The target was lipid-A-disaccharide synthase from Planctomycetota: MSTGKTKRVFVSANDPSADVHCGGLISALKRAGAPIEFVGIGGPKMAAAGCEVIEHTVGRAVMTHSAVAHIGYFYGLVRRIRRYLREHPVDLMIVCDSPSFNFHVARAAKVAGVKTLFYVAPQLWAWGGWRIRKLRRLCDKLCCILPFEEKWFTERGVDATFVGNPLLDKLPADLTGFRKGYSGFDPGRAKIGLMPGSRLGEIHSLWKPMQEIAVQLKGKYKDASFTTVAVNDERRQLLERTQIPGFECRYSIDTVRDTAATVDFSIVASGSATLEVASSGCPMVILYQTNRFLWQLIGRWLVHAKFFTLVNLLADRELVPEFMPYFTSVEPIIQRVDAYLQDGGLLSRISNEMIDMVEPLTRKKAGEETARIVLEMLR

The starting design was a 66-residue, three-helix minibinder: MDEDDEEELLSAFLSLVRRLRKKGKSNNEKSRDAIRFLLFSYIRYQQTGDPVEFAMNLFEVKDDFD

Here is the predicted structure of the unmutated complex.
Amino acid sequence: MSTGKTKRVFVSANDPSADVHCGGLISALKRAGAPIEFVGIGGPKMAAAGCEVIEHTVGRAVMTHSAVAHIGYFYGLVRRIRRYLREHPVDLMIVCDSPSFNFHVARAAKVAGVKTLFYVAPQLWAWGGWRIRKLRRLCDKLCCILPFEEKWFTERGVDATFVGNPLLDKLPADLTGFRKGYSGFDPGRAKIGLMPGSRLGEIHSLWKPMQEIAVQLKGKYKDASFTTVAVNDERRQLLERTQIPGFECRYSIDTVRDTAATVDFSIVASGSATLEVASSGCPMVILYQTNRFLWQLIGRWLVHAKFFTLVNLLADRELVPEFMPYFTSVEPIIQRVDAYLQDGGLLSRISNEMIDMVEPLTRKKAGEETARIVLEMLR
Amino acid sequence: MDEDDEEELLSAFLSLVRRLRKKGKSNNEKSRDAIRFLLFSYIRYQQTGDPVEFAMNLFEVKDDFD
Repeated sequence: MSTGKTKRVFVSANDPSADVHCGGLISALKRAGAPIEFVGIGGPKMAAAGCEVIEHTVGRAVMTHSAVAHIGYFYGLVRRIRRYLREHPVDLMIVCDSPSFNFHVARAAKVAGVKTLFYVAPQLWAWGGWRIRKLRRLCDKLCCILPFEEKWFTERGVDATFVGNPLLDKLPADLTGFRKGYSGFDPGRAKIGLMPGSRLGEIHSLWKPMQEIAVQLKGKYKDASFTTVAVNDERRQLLERTQIPGFECRYSIDTVRDTAATVDFSIVASGSATLEVASSGCPMVILYQTNRFLWQLIGRWLVHAKFFTLVNLLADRELVPEFMPYFTSVEPIIQRVDAYLQDGGLLSRISNEMIDMVEPLTRKKAGEETARIVLEMLR
Repeated sequence: MDEDDEEELLSAFLSLVRRLRKKGKSNNEKSRDAIRFLLFSYIRYQQTGDPVEFAMNLFEVKDDFD
């Protein structure tokens, strides 16, 4: 029945998580059966989903000797995208996250008369709010991954829709089985997850404090066990060779979420991992370490809003303890973890509250909802 | 990232913050918001060790406030 003209969609992803999200979106569009040709910049997940990846921006580990060369590379890439848009008809531009780069891509699309969908809204409600004017000019449709973002952006003149959170797309609709029970819980045999983060800066700032916490907890909880998540084998080797005396753990290359599902409590670096841990119903404390003197000198004078982790922001209260923007010693952290481990009723309640917070986010599948919007824009 | 690249990024960051502070003295909310953005961006860079996001954020602010 279709008159059969194949649409061309350009997809711009610039980091591994965007590559995964865009790969999922492309797969959803192909399942819908629309005649769409995908071209873009990104990585192996987009390529596997059937996108013609003209530049592999994801996983470019040996790209440069300097940060300036990185910036030159990205501006050159914008020029290549501009040329592509002049030489080939494109019916829709999709950009995913990475707003500082992707505003340039969106501008190139606008100059070429191509509409742009922003997949994963920039967090202008937290920082960089003056950029709302830029977003209004460049964004034809914004797909938000946090429920409160839809209202926030709509009130500011952006056509925004909450599509769900792509980190949670694989979760079932019924999360009851993820609620952890602590009946008969023995803190002396507690299973504790350690999640120092995937980035070198996170590991350098948090791995030693996490080990110190574990050593002291082991001294008190004689049969406690520790499982540390490493994002890949290279990171596992780094963590292993930087162990402190007296620290022992099992290493897992499984996902943060899979490990959190198997333990009783977790100590987690701030970031997207906190939502993954919450989605498993695992109680946690969240650590974040920045330069204390820089924060006191500059940050507190100019910062209006509190730091919030995503979990506490979604809960609209302190659901889990945050030790941020820095901590001066591990002792308060140990005391707080100790208090949780000695209270199975509290652990069970927090697990239930985490699942209650996550469940509304799973009612939409972000890839499928965004695909529906893309198809509407292509008509 | 080597030491020379980090020094270059820090120098650009400090220079831009100083320029924005001069504009902020005139009660310019946009300039103060930009300083807040740069400070959060620098803090994230210290946590992640990823210079690319930080550099792109510096250039976005520079482009917007030129």

The site combined exposed hydrophobic side chains with charged patches. Binder helix 2 ran from target Trp127 and Trp130 to a nonpolar surface around Leu294, Ile298 and Leu302. Helix 3 lay against target Ile71, Phe74 and Ser100 and reached the basic pair Arg131 and Lys134, while helix 1 touched target Ser66 and Ala67. All structures and effects on binding described here were computed rather than measured.

## Trial 1: F65L

The mutation F65L, near the end of helix 3, decreased predicted affinity. Binder Phe65 had rested against target Trp130, whereas leucine found no lasting partner. The hydrogen bond from neighboring binder Asp64 to that tryptophan also disappeared, and a new contact between binder Pro51 and target His70 did not compensate. The larger aromatic ring was probably needed to reach the indole, and Phe65 was retained.

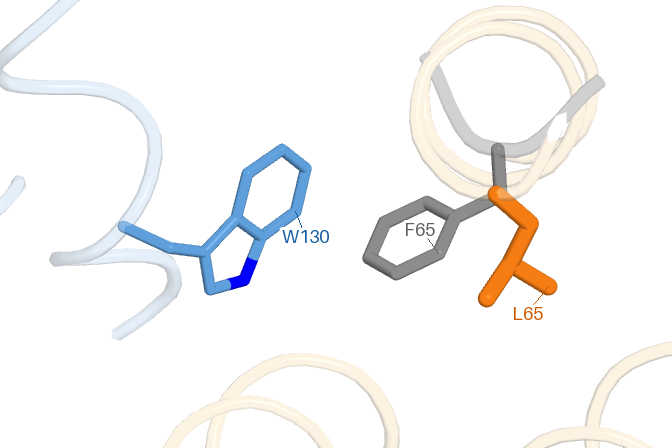
F65L beside target Trp130, with the old side chain in gray, the new one in orange and the target in blue. The close-ups each come from a single predicted structure, whose polar contacts are dashed; the text follows the consensus of the predictions, so the two can differ.

## Trial 2: D2A, D33T, L39I and F40K

With D2A in helix 1 and D33T, L39I and F40K in helix 2, the design was expected to be a weaker binder. It could not be placed reliably on the target, so only the old contacts offered clues. Binder Asp2 had merely grazed target His65, but Asp33 had hydrogen-bonded to the backbone of target Gly129 and Trp130. Binder Leu39 and Phe40 had covered target Ile298 and Trp127, respectively. Removing the carboxylate or setting a charge against a hydrophobic surface could each have been costly. None of the mutations was kept.

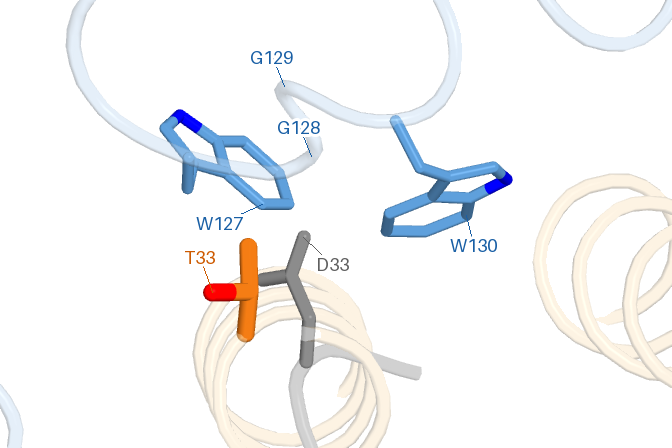
D33T with target Trp127, Gly128, Gly129 and Trp130.

## Trial 3: R36M

Predicted affinity was essentially unchanged by R36M in helix 2. Binder Arg36 had touched target Val303, and methionine extended this contact to Trp301 and Leu302. A flexible, nonpolar side chain suited these neighbors chemically, yet the broader contact brought no evident benefit. The starting sequence remained the working design.

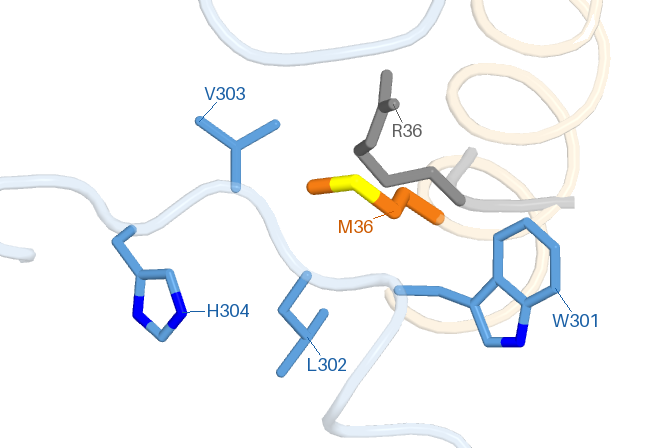
R36M near target Trp301, Leu302 and Val303.

## Trial 4: F40L, V52A and E60V

Combining F40L in helix 2 with V52A and E60V in helix 3 lowered predicted affinity. Binder Glu60 had formed a hydrogen bond with target Ser100 and salt bridges with Arg131 and Lys134. Valine, lacking a carboxylate, only rested against Ser100. Binder Leu40 still met target Trp127 and added Leu302, while Ala52 nearly lost contact with target His70. The loss of the glutamate network seemed the likeliest cause, although it was not tested alone. The set was discarded.

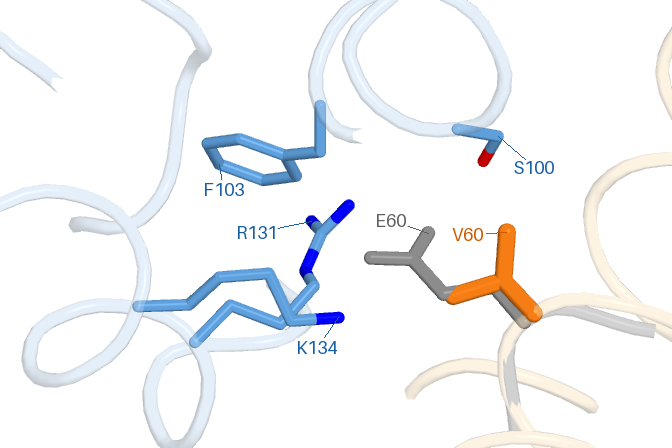
E60V among target Ser100, Phe103, Arg131 and Lys134.

## Trial 5: D5L

In helix 1, D5L left predicted affinity about the same. Binder Asp5 had hydrogen-bonded to the backbone of target Ser66, whereas leucine spread across target His65, Ser66, Ala67 and His70. Binder Asp33 also lost its hydrogen bond to target Trp130. The added packing may have balanced the polar losses, and the working design stayed as it was.

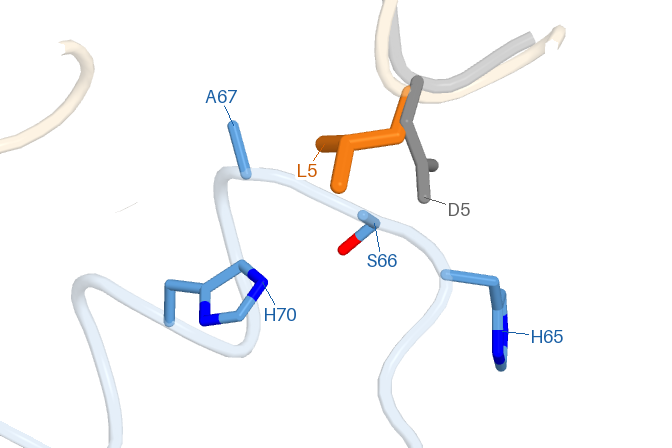
D5L with target His65, Ser66, Ala67 and His70.

## Trial 6: F59Q

Predicted affinity increased with F59Q in helix 3. The phenylalanine had contacted target Ile71, while glutamine lay against target Tyr75, whose partly polar side chain may have suited an amide. Elsewhere, binder Arg32 and Ile35 gained contact with target Trp301, and binder Ile43 left target Thr290. The benefit could therefore have come partly from a small shift in how the binder sat. F59Q entered the working design.

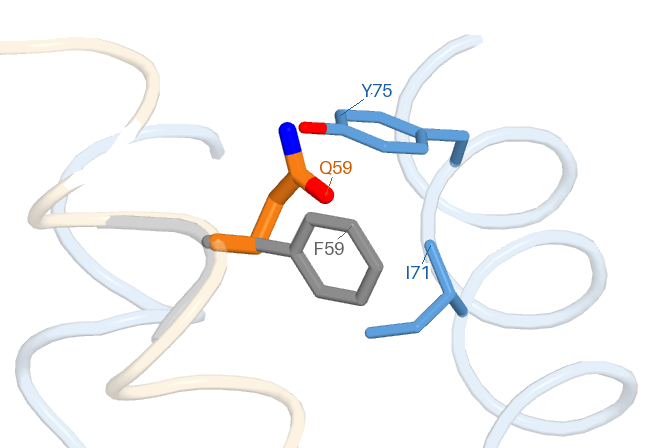
F59Q beside target Ile71 and Tyr75.

## Trial 7: M1S, L39W and F40Y

The variant adding M1S at the amino terminus and L39W and F40Y in helix 2 was expected to be a stronger binder. Binder Leu39 had reached target Ile298 and Trp301. The much larger tryptophan spanned target Thr290, Leu294, Trp295, Ile298, Gly299 and Leu302. Binder Tyr40 preserved the aromatic contact with target Trp127, and Ser1 only brushed target Thr64.

Helix 1 also became more involved: binder Phe13 and Val17 met target Ile298, and Arg21 hydrogen-bonded to the backbone of target Leu297, although helix 2 gave up some other contacts. Fuller coverage of the hydrophobic surface by Trp39 was a plausible explanation, but its contribution was not isolated. All three mutations were carried forward.

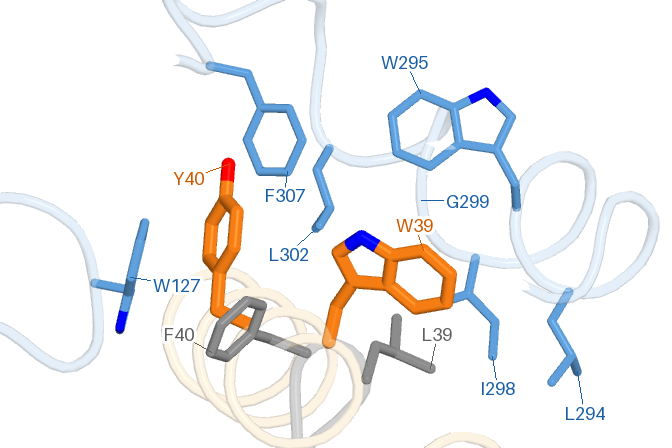
L39W and F40Y with target residues including Trp127, Leu294, Trp295, Ile298 and Leu302.

## Trial 8: D33I, A55F and Q59L

Predicted affinity was far lower after D33I in helix 2 and A55F and Q59L in helix 3. No dependable model of the complex emerged. Binder Asp33 had hydrogen-bonded to the backbone of target Gly128 and Gly129, which an isoleucine side chain could not do. Phenylalanine may also have crowded target Ile71, where binder Ala55 had fitted, and Leu59 removed the amide beside target Tyr75. As in trial 2, replacing Asp33 coincided with an uncertain placement, suggesting an anchoring role without proving one. The mutations were dropped.

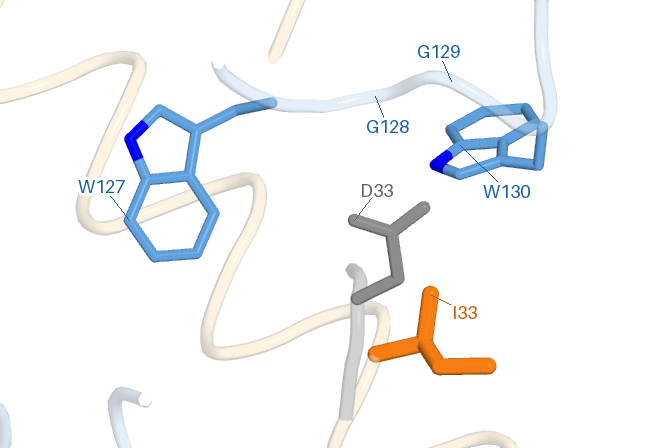
D33I alongside the target segment from Trp127 to Trp130.

## Trial 9: R21M, P51Y and N57Y

Together, R21M in helix 1 and P51Y and N57Y in helix 3 decreased predicted affinity. Binder Met21 touched target Trp301 but gave up the hydrogen bond to target Leu297. Binder Tyr57 stayed against target Ser100 without the hydrogen bond that asparagine had made. Binder Tyr51 reached target Ser66 and Ala67, whereas proline had had no consistent partner. The new packing apparently did not repay the lost hydrogen bonds, and the working design was unchanged.

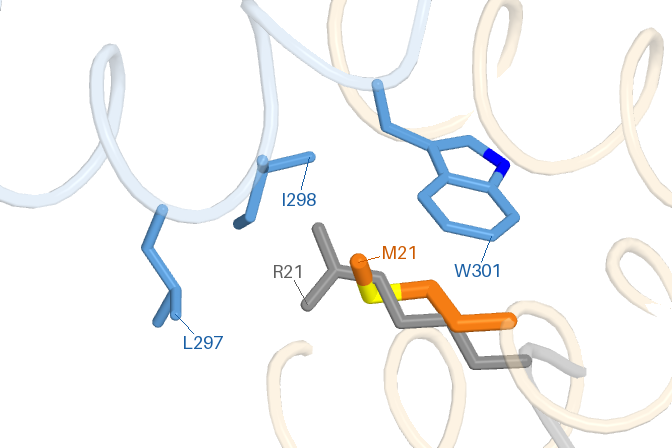
R21M near target Leu297, Ile298 and Trp301.

## Trial 10: V52S

With V52S in helix 3, predicted affinity was higher. In the working design, binder Val52 had leaned on target Phe74. Serine kept that contact and added target His70, while binder Met56 gained contact with Phe74. A small hydroxyl-bearing side chain probably suited the neighboring imidazole. Alanine had scarcely reached this histidine in trial 4, although the accompanying mutations there limited the comparison. Ser52 was adopted.

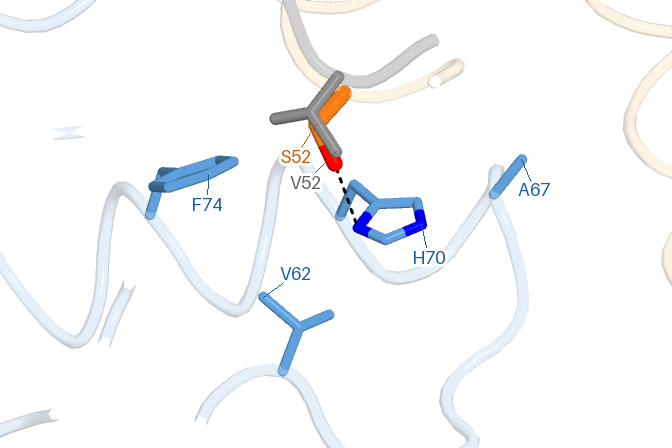
V52S with target Val62, Ala67, His70 and Phe74.

## Trial 11: D5L, G24A, E53R and M56L

Introducing D5L and G24A in helix 1 with E53R and M56L in helix 3 increased predicted affinity. Binder Glu53 had lacked a stable partner, but arginine formed salt bridges with target Asp15 and Asp97. Binder Ala24 settled against target Trp301, which glycine had hardly touched. Binder Leu56 kept target Ile71 and Phe74 while releasing Ser100 and Phe101, and Leu5 repeated its contacts from trial 5.

Because D5L alone had been neutral in an earlier background, the gain more likely arose elsewhere, perhaps from the charge reversal facing the acidic pair. All four mutations joined the working design.

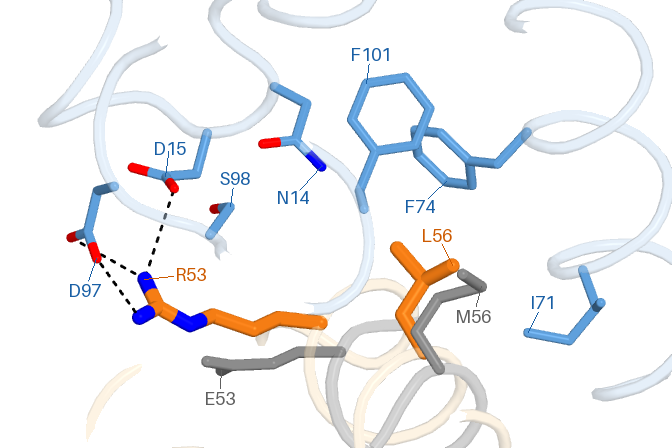
M56L and E53R with target residues including Asp15, Ile71, Phe74, Asp97 and Phe101.

## Trial 12: K25D

The helix 1 mutation K25D made no appreciable difference to predicted affinity. Aspartate preserved the contact with target Trp301 and added a salt bridge to target Arg300. However, that arginine now lay close to binder Arg21, and their repulsion may have offset the attraction. Lys25 was retained.

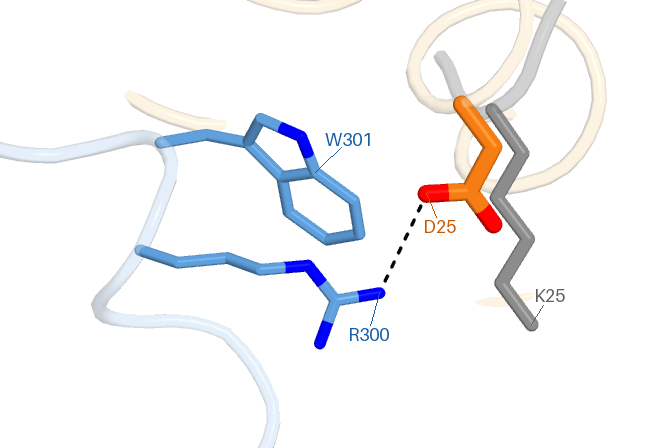
K25D beside target Arg300 and Trp301.

## Trial 13: D2E

Predicted affinity held steady with D2E, at the start of helix 1. Binder Asp2 had made no persistent contact, and the longer glutamate only skimmed target His65. A conservative change at the rim probably had little to act on, and it was not adopted.

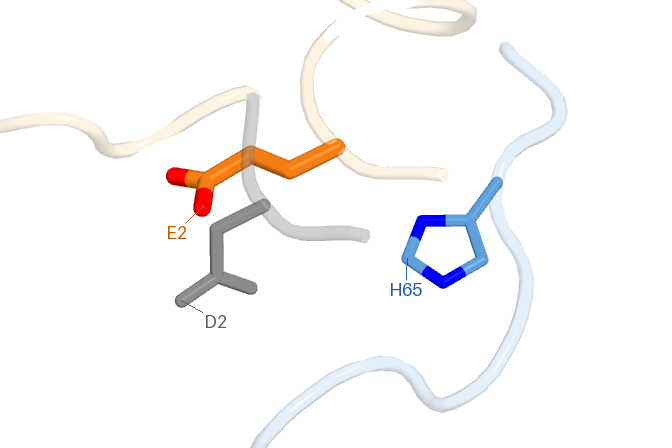
D2E near target His65.

## The final design

The best design came from trial 11 and carried M1S, D5L, G24A, L39W, F40Y, V52S, E53R, M56L and F59Q. Its interface was modelled with confidence, and its predicted affinity was far higher than that of the starting design.

Its sequence was: SDEDLEEELLSAFLSLVRRLRKKAKSNNEKSRDAIRFLWYSYIRYQQTGDPSRFALNLQEVKDDFD

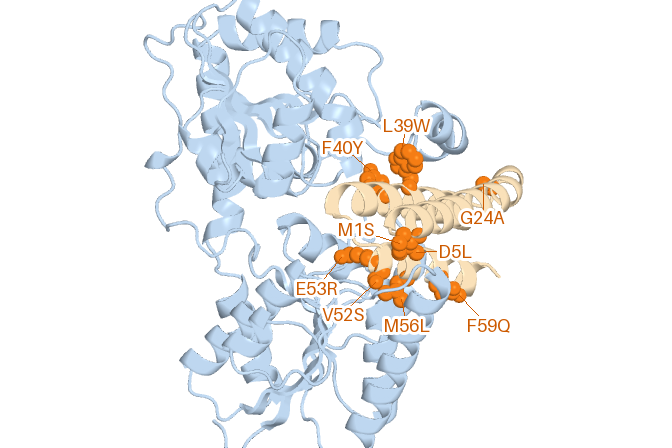
The final complex, with the target in pale blue, the binder in pale orange and the mutated side chains as orange spheres.

## What the predictions favored

On the hydrophobic surfaces, the predictions favored aromatic binder residues: Trp39 against target Leu294, Trp295, Ile298 and Leu302, Phe37 and Tyr40 against target Trp127, and Phe65 against target Trp130. Binder Leu56 covered target Ile71 and Phe74.

Around this packing, they favored polar groups with matching partners. Binder Asp33 engaged the target backbone from Gly128 to Trp130, Glu60 paired with target Arg131 and Lys134, and Arg53 faced target Asp15 and Asp97. Binder Arg21 and Asn57 hydrogen-bonded to target Leu297 and Ser100, respectively. The only gains traced to single mutations came from neutral polar residues: Ser52, which hydrogen-bonded to target His70 in the final model, and Gln59, which by then lay against target Ile71.

The predictions argued against shrinking binder Phe65 and, on the weaker evidence of combined mutations, against replacing Asp33 or exchanging Glu60, Arg21 and Asn57 for more hydrophobic residues. Extra contacts alone, as at binder positions 5, 25 and 36, were not enough to raise predicted affinity.